# Antibody mutations against a bacterial TPR repeat-containing protein

Our target is a bacterial TPR repeat-containing protein: MNTQEFLRLIDKQASCPQTLPKALQALWYDKKGNWNQAHEIVQNANDLDSAWVHAYLHRQEGDLHNARYWYHRSSQPEFVGELNQEWEHITSLLLKKVNTTHGC

We start from this antibody Fv, numbered sequentially along each chain: VH: QVQLVQSGAEVKKPGSSVKVSCKASGGTFSKSVIHWVRQAPGQGLEYLGYIALQYDYTVYNEKFKGRVTITADKSTSTAYMELSSLRSEDTAVYYCAREIKIRKSYKLSYWGQGTMVTVSS VL: DVVMTQSPLSLPVTLGQPASISCRSSQSVQYSNGNTMLYWFQQRPGQSPRRLIYKVSNRASGVPDRFSGSGSGTDFTLKISRVEAEDVGVYYCMQSKRVQDTFGQGTKLEIK

Predicted structure:
């Protein structure tokens, strides 16, 4: 599934597919406009990709103190561009990761 | 009833270090962000860095990276700022400031009384 | 680094008259969702600074409603609708969108 297919899924469905990794589920809910659900998913997750999305969610709300901690935990640099650009950046990389893991 | 009380004034020689304390009372210390800011005589405010106490995570102004160390002791509700390799231009009043997040913004902000650090030979 | 430029640097005002302080950032401190990391501080003579305004226009607890903030992107304004004697001091804007937080150079408000 590529980013455009993921965006169509977000647009057409009310609930997130539970087969997606937690990080992608959080990006789905964030794009749907449900920041609180996105945040709850990643704050209870322990993987690096969830930490990355967690950083993005805090940057989106303007809590840069928490965002910087989560960028550190994710081993990802603080994103400099616009919020929409970051969402697309993380989403495309995580979808590519899922496709590679699935294909291999 | 949130208060920040800083340690007393210090006179230091060039090349030495200073450690300023900032004791917080009221509120939940572990959910705070403690900022450090300085003001040279007759000058404006200059940001040094912060510690986010929820994760004990620090961020420093790059100008002071390698010379400034910010720490905290949660058992005494006290934050510390240590500045090493002191120079005369480090003569300033040093402030701590505390923020507490309510909902999605840091609505509470409290400042300590300031600590004068004088660097002279 | 984001440079914050205030004007004027000195602001003599008659008691009871309005005052306006401008702050300009060298790059946007606003996110595309409107969230804007711009703050105002007041320092009265001989006192510690205090936060007046957070996120452009929100008054901190205990700040009189004669203080208001406005602006977007790179251009911001602090207004005092009627200056009182207790308003004497130095006013700083600050951004926190980028590491590190940076202050404007300050605006000294005086009663003439």
């Amino acid at each position: 599934m590529n980013t455009q297919e993921f965006l169509r899924l977000i647009d057409k469905q009310a609930s997130c597919p539970q087969t997606l990794p937690k990080a992608l589920q959080a990006l789905w809910y964030d794009k749907k406009g449900n920041w609180n659900q996105a945040h709850e998913i990643v704050q209870n997750a322990n993987d690096l990709d969830s930490a990355w999305v967690h950083a993005y969610l805090h940057r989106q709300e303007g809590d840069l103190h928490n965002a910087r901690y989560w960028y550190h935990r994710s081993s990802q640099p603080e994103f400099v561009g616009e919020l929409n650009q970051e969402w697309e950046h993380i989403t495309s990389l995580l979808l590519k990761k899922v496709n590679t893991t699935h294909g291999c | 009833q949130v208060q920040l009380v800083q340690s007393g004034a210090e006179v230091k020689k060039p090349g030495s270090s200073v450690k300023v304390s900032c004791k917080a009372s009221g509120g939940t210390f572990s959910k705070s962000v403690i900022h450090w800011v300085r003001q040279a005589p007759g000058q404006g405010l200059e940001y040094l860095g912060y510690i986010a106490l929820q994760y004990d995570y620090t961020v420093y102004n790059e100008k002071f990276k390698g010379r400034v160390t910010i720490t905290a002791d949660k058992s005494t509700s006290t934050a510390y700022m240590e500045l090493s390799s002191l120079r005369s231009e480090d003569t300033a009043v040093y402030y701590c400031a505390r923020e507490i997040k309510i909902r999605k913004s840091y609505k509470l902000s409290y400042w300590g009384q300031g600590t004068m650090v004088t660097v002279s030979s | 680094d984001v440079v914050m430029t205030q004007s004027p640097l000195s602001l003599p005002v008659t008691l009871g008259q309005p005052a306006s302080i401008s702050c300009r950032s060298s790059q946007s401190v606003q996110y595309s969702n409107g969230n804007t990391m711009l703050y105002w501080f007041q320092q009265r003579p001989g006192q510690s600074p205090r936060r007046l305004i957070y996120k452009v226009s929100n008054r901190a607890s205990g700040v009189p409603d004669r203080f208001s903030g406005s602006g977007s992107g790179t251009d911001f304004t602090l207004k005092i609708s009627r200056v009182e004697a207790e308003d004497v001091g130095v006013y700083y804007c600050m951004q926190s969108k980028r590491v590190q937080d940076t202050f404007g150079q300050g605006t000294k408000l005086e009663i003439k």

Every structure and binding outcome here is a computer prediction, not a measurement.

## 1. Heavy-chain Y50L

We begin in CDR-H2, where Y50L is predicted to impair binding severely. In the parent, the best design so far, the tyrosine rests against target H65 and hydrogen-bonds to target R68. Leucine has neither ring nor hydroxyl, which may explain the loss, but the variant cannot be placed reliably. We keep tyrosine.

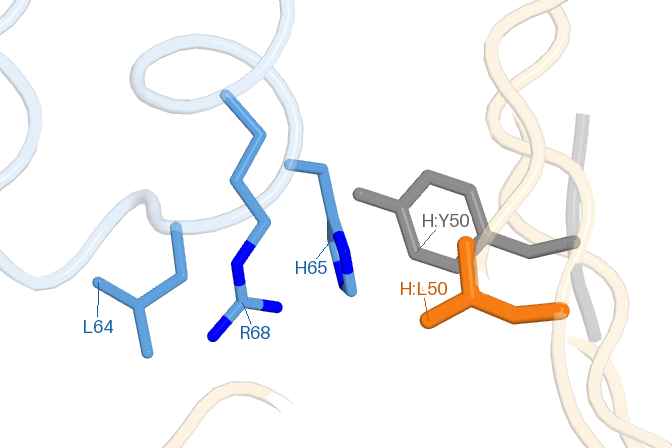
Heavy-chain Y50L, with the old side chain in gray, the new one in orange, and target L64, H65 and R68 in blue. Only one of the repeated predictions is pictured each time, with dashes for its possible hydrogen bonds; the description keeps to bonds found in a majority of the models.

## 2. Light-chain N35D

N35D, in CDR-L1, gives a poorer predicted binder. The asparagine hydrogen-bonds to the backbone of target Q60 and E61. The new pose is uncertain, but aspartate cannot donate such bonds, and its charge may be unwelcome near E61. Asparagine stays.

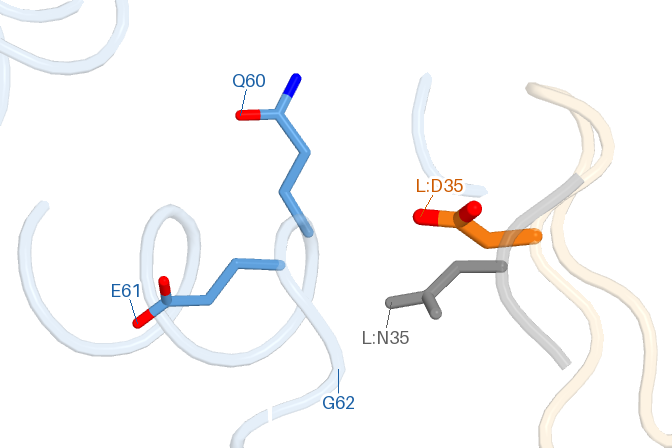
Light-chain N35D beside target Q60, E61 and G62.

## 3. Heavy-chain K104R

With K104R in CDR-H3, predicted affinity increases. Lysine lies against target W35. Arginine keeps that contact and adds packing and a salt bridge with target E61, probably because its long, flat-tipped side chain can reach both. Elsewhere, heavy-chain Y55 gains packing with target N66, and light-chain S32 with target E82. This becomes the parent.

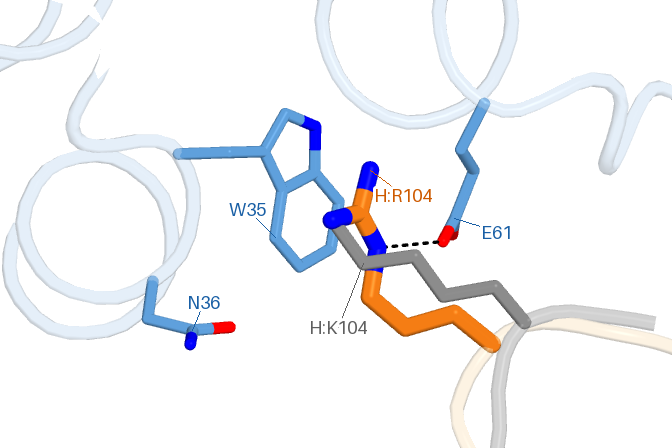
Heavy-chain K104R with target W35, N36 and E61.

## 4. Light-chain S32R

Predicted affinity decreases sharply with S32R in CDR-L1. The parent's serine sits against target E82 and hydrogen-bonds to it through its own backbone. You might expect arginine to pair with that glutamate, yet no dependable pose emerges. Perhaps it is too bulky. We keep serine.

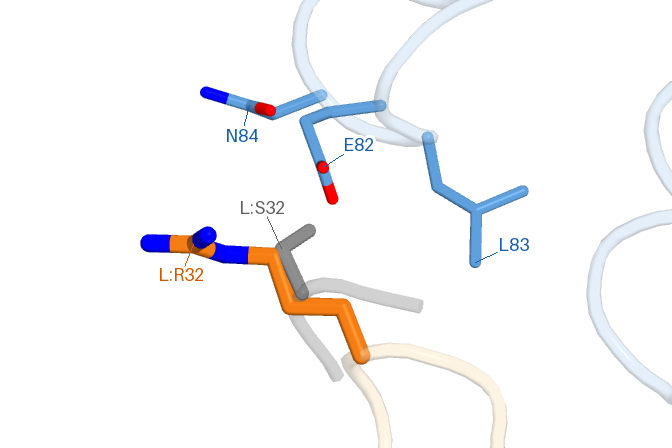
Light-chain S32R near target E82, L83 and N84.

## 5. Heavy-chain Y55S

Back in CDR-H2, Y55S makes a far poorer predicted binder. The tyrosine spreads across target N66, Y69 and W70, and hydrogen-bonds to W70. Serine is probably too short to cover this largely aromatic patch, although its contacts are unresolved. The parent stands.

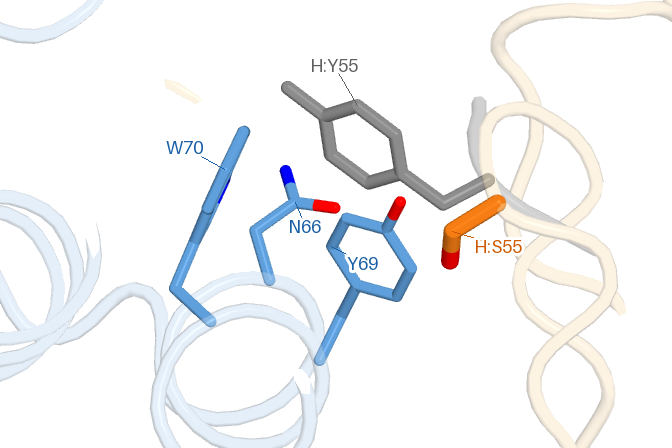
Heavy-chain Y55S, laid onto the parent's pose, with target N66, Y69 and W70.

## 6. Heavy-chain Y55R

At the same position, Y55R is predicted to impair binding greatly. Arginine is long and can donate hydrogen bonds, but it too gives no trustworthy pose. Together, the two mutations suggest that target Y69 and W70 prefer an aromatic partner. Tyrosine stays.

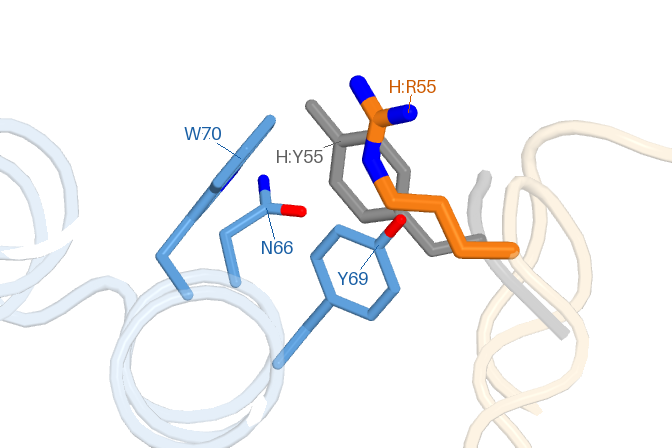
Heavy-chain Y55R with target N66, Y69 and W70.

## 7. Light-chain S32V

S32V is a much poorer predicted binder, so we discard it. We cannot tell what becomes of the serine's contacts with target E82. Since both a modest branched side chain and a long charged one fare badly, this CDR-L1 position may need something small and polar.

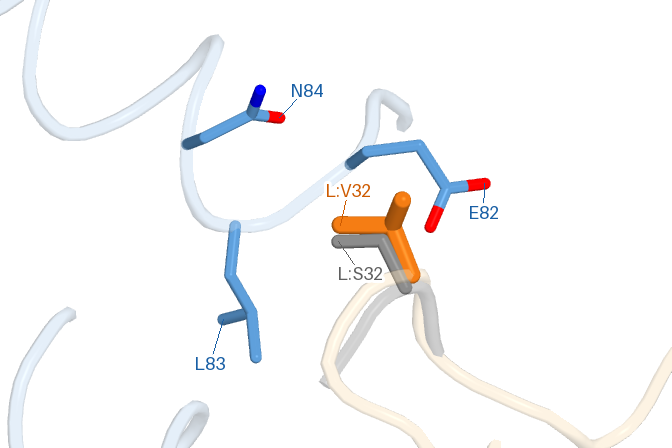
Light-chain S32V near target E82, L83 and N84.

## 8. Heavy-chain Y106H

Y106H, in CDR-H3, brings a large decrease in predicted affinity. Tyrosine both leans on target D63 and hydrogen-bonds to it. Histidine is shorter and may not reach the carboxylate, though the modelled complex is too uncertain to show this. We retain tyrosine.

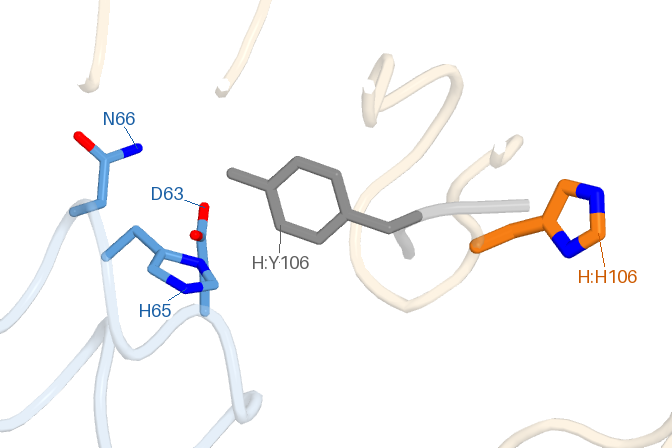
Heavy-chain Y106H beside target D63, H65 and N66.

## 9. Heavy-chain Q54M

Q54M, in CDR-H2, leaves predicted binding essentially unchanged. Glutamine only grazes target N66, and so does methionine. With so little contact, trading polar for hydrophobic seems to matter little. We do not carry the mutation forward.

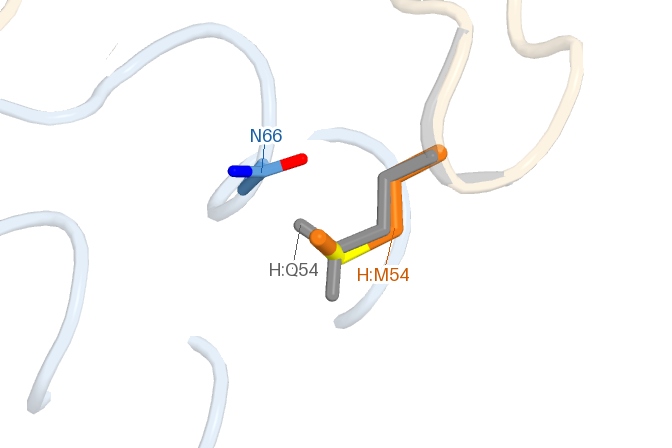
Heavy-chain Q54M near target N66.

## 10. Heavy-chain K101Y

In CDR-H3, K101Y is predicted to impair binding heavily. The lysine forms salt bridges with target E61 and D63 and lies against D63. We have no reliable pose for tyrosine, but losing the positive charge beside two carboxylates is a likely cause. Lysine stays.

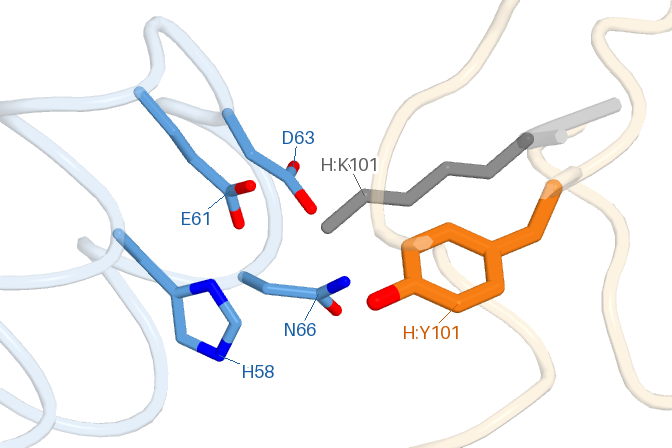
Heavy-chain K101Y, laid onto the parent's pose, with target H58, E61, D63 and N66.

## 11. Heavy-chain A52L

In CDR-H2, A52L is predicted to improve binding greatly. Alanine scarcely reaches target H65 and N66, whereas leucine packs against both. It seems to fill spare room, outweighing the lost packing between heavy-chain Y55 and target N66. A52L joins K104R in the parent.

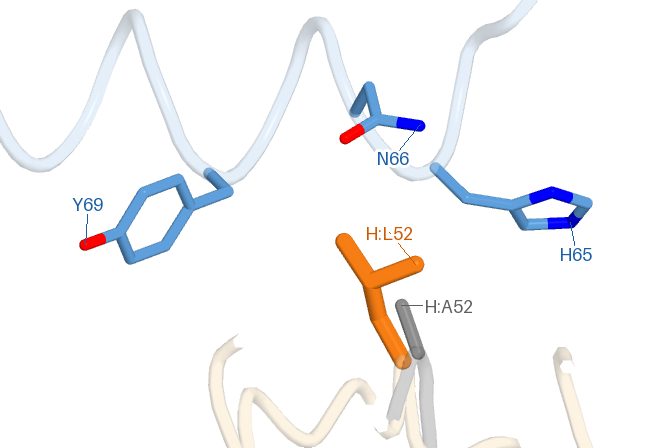
Heavy-chain A52L with target H65, N66 and Y69.

## 12. Light-chain N33G

N33G, in CDR-L1, gives a better predicted binder. Asparagine hydrogen-bonds to the backbone of target Q60 and rests on target L83, while glycine merely brushes L83. So look at the neighbours. Light-chain Y31 leaves target L83 and gains target G62. Light-chain S32 trades its contacts with target E82 for a hydrogen bond to the backbone of target R59, and heavy-chain Y50 gains one to target H65. Glycine's flexibility may let the loop settle more comfortably. We add N33G to the parent.

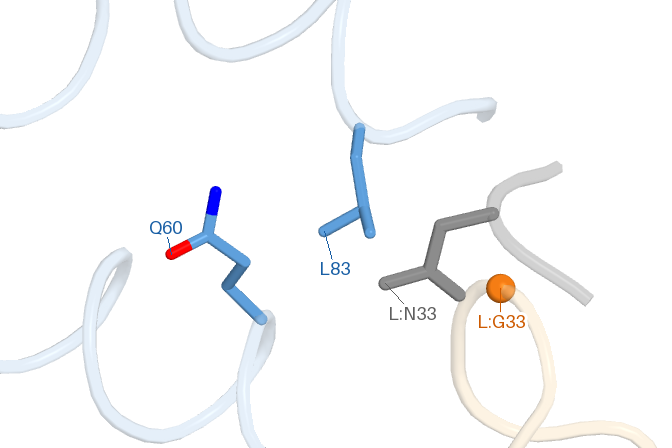
Light-chain N33G beside target Q60 and L83.

## 13. Light-chain Y31D

Predicted affinity decreases with Y31D, also in CDR-L1. The tyrosine covers target R59, G62 and L64, while aspartate offers only a salt bridge to R59. Nearby, light-chain S32 loses its hold on R59, although light-chain N35 gains a hydrogen bond to the backbone of target Q60. The charge pair apparently cannot replace the ring's broad packing, so tyrosine stays.

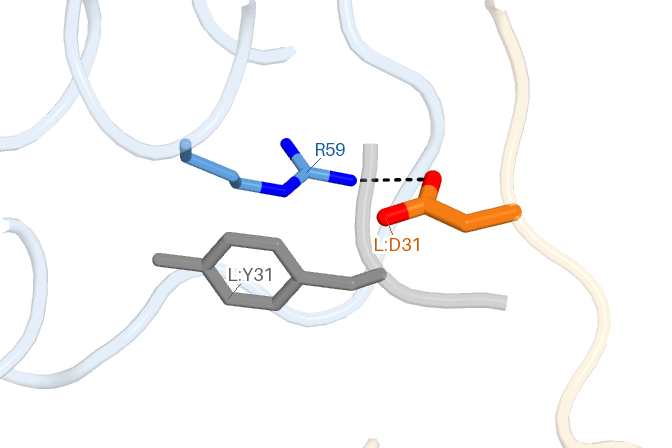
Light-chain Y31D with target R59, the parent laid onto the new pose.

## 14. Heavy-chain V33A

V33A, in CDR-H1, is predicted to impair binding. Valine touches target H65, while alanine makes no consistent contact. Hydrogen bonds also vanish from heavy-chain Y50 to target H65, and from heavy-chain Y106 to target D63 and N66. Valine may therefore steady the surrounding network, and we keep it.

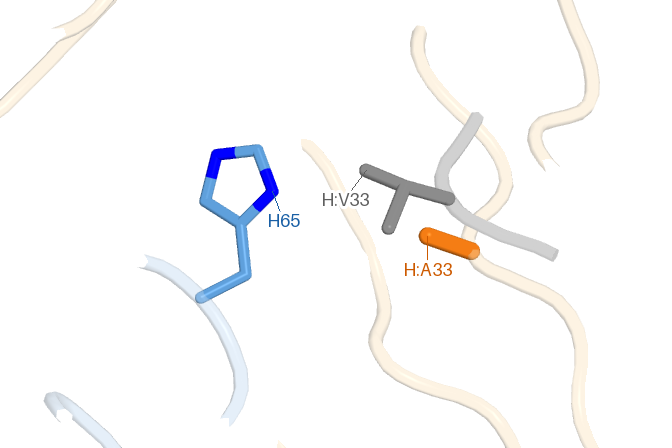
Heavy-chain V33A near target H65.

## 15. Heavy-chain L52K

L52K makes a far poorer predicted binder. Where leucine fits against target H65 and N66, lysine hardly meets them. Hydrogen bonds shift as well: target H65 swaps heavy-chain Y50 for heavy-chain E99, target N66 loses heavy-chain Y106, and target W70 gains heavy-chain Y55. A flexible, charged side chain probably fills this CDR-H2 site poorly. Leucine stays.

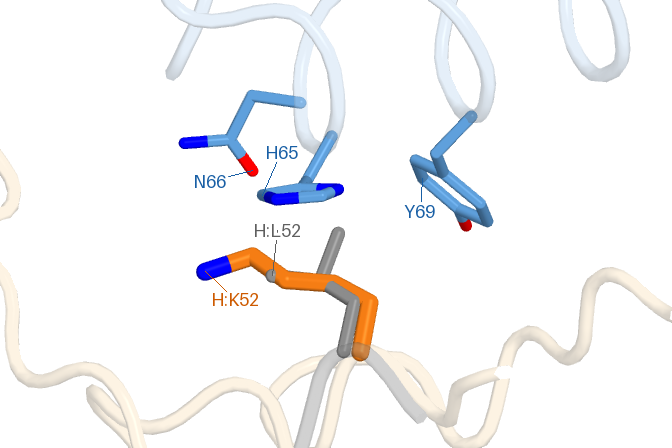
Heavy-chain L52K with target H65, N66 and Y69.

## 16. Light-chain S96I

With S96I in CDR-L3, predicted affinity decreases steeply. Serine just skims target L64 and R68, and isoleucine does pack against L64. But contacts change across the heavy chain. Its Y50 loses a hydrogen bond to target H65, its Y106 loses one to target D63, and its L52 exchanges target H65 for target Y69. The extra bulk may shift the whole antibody, and new links from heavy-chain S105 and K107 to target E61 and D63 apparently do not compensate. We keep the parent.

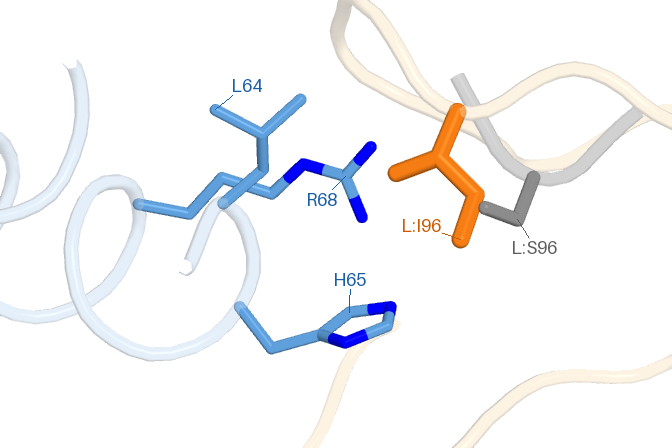
Light-chain S96I beside target L64, H65 and R68.

## What this target wants from a binder

The best design carries heavy-chain A52L and K104R with light-chain N33G, and is a far better predicted binder than the start, with a confidently modelled interface: VH: QVQLVQSGAEVKKPGSSVKVSCKASGGTFSKSVIHWVRQAPGQGLEYLGYILLQYDYTVYNEKFKGRVTITADKSTSTAYMELSSLRSEDTAVYYCAREIKIRRSYKLSYWGQGTMVTVSS VL: DVVMTQSPLSLPVTLGQPASISCRSSQSVQYSGGNTMLYWFQQRPGQSPRRLIYKVSNRASGVPDRFSGSGSGTDFTLKISRVEAEDVGVYYCMQSKRVQDTFGQGTKLEIK

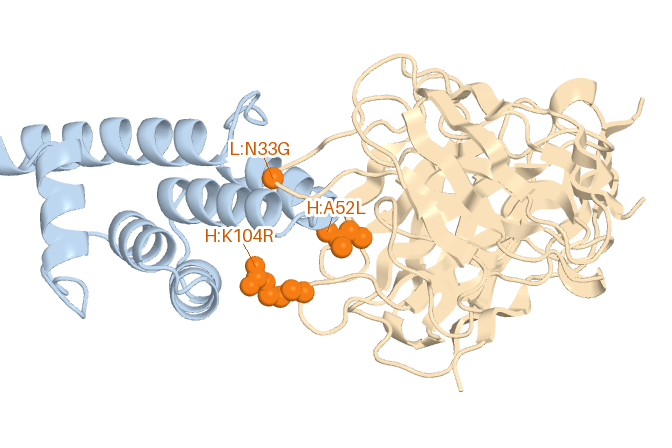
The final complex, with the target pale blue, the antibody pale orange, and side chains that differ from the start as orange spheres.

Around target H65 and N66, the predictions favor close hydrophobic packing from heavy-chain V33 and L52. At the acidic target residues E61 and D63, they favor positive charge from heavy-chain K101 and R104.

They also favor tyrosines: heavy-chain Y50 at target H65 and R68, heavy-chain Y55 at target Y69 and W70, heavy-chain Y106 at target D63, and light-chain Y31 over target R59, G62 and L64. Heavy-chain Y57 covers target R68, Y69 and H72, but no trial tests it.

In the light chain, the predictions favor small residues, namely S32, G33 and S96, and a neutral amide at N35. They argue against adding bulk at those serines, making light-chain 31 or 35 acidic, placing lysine at heavy-chain 52, or giving up the tested tyrosines. A new contact can cost others, so judge each mutation across the whole interface.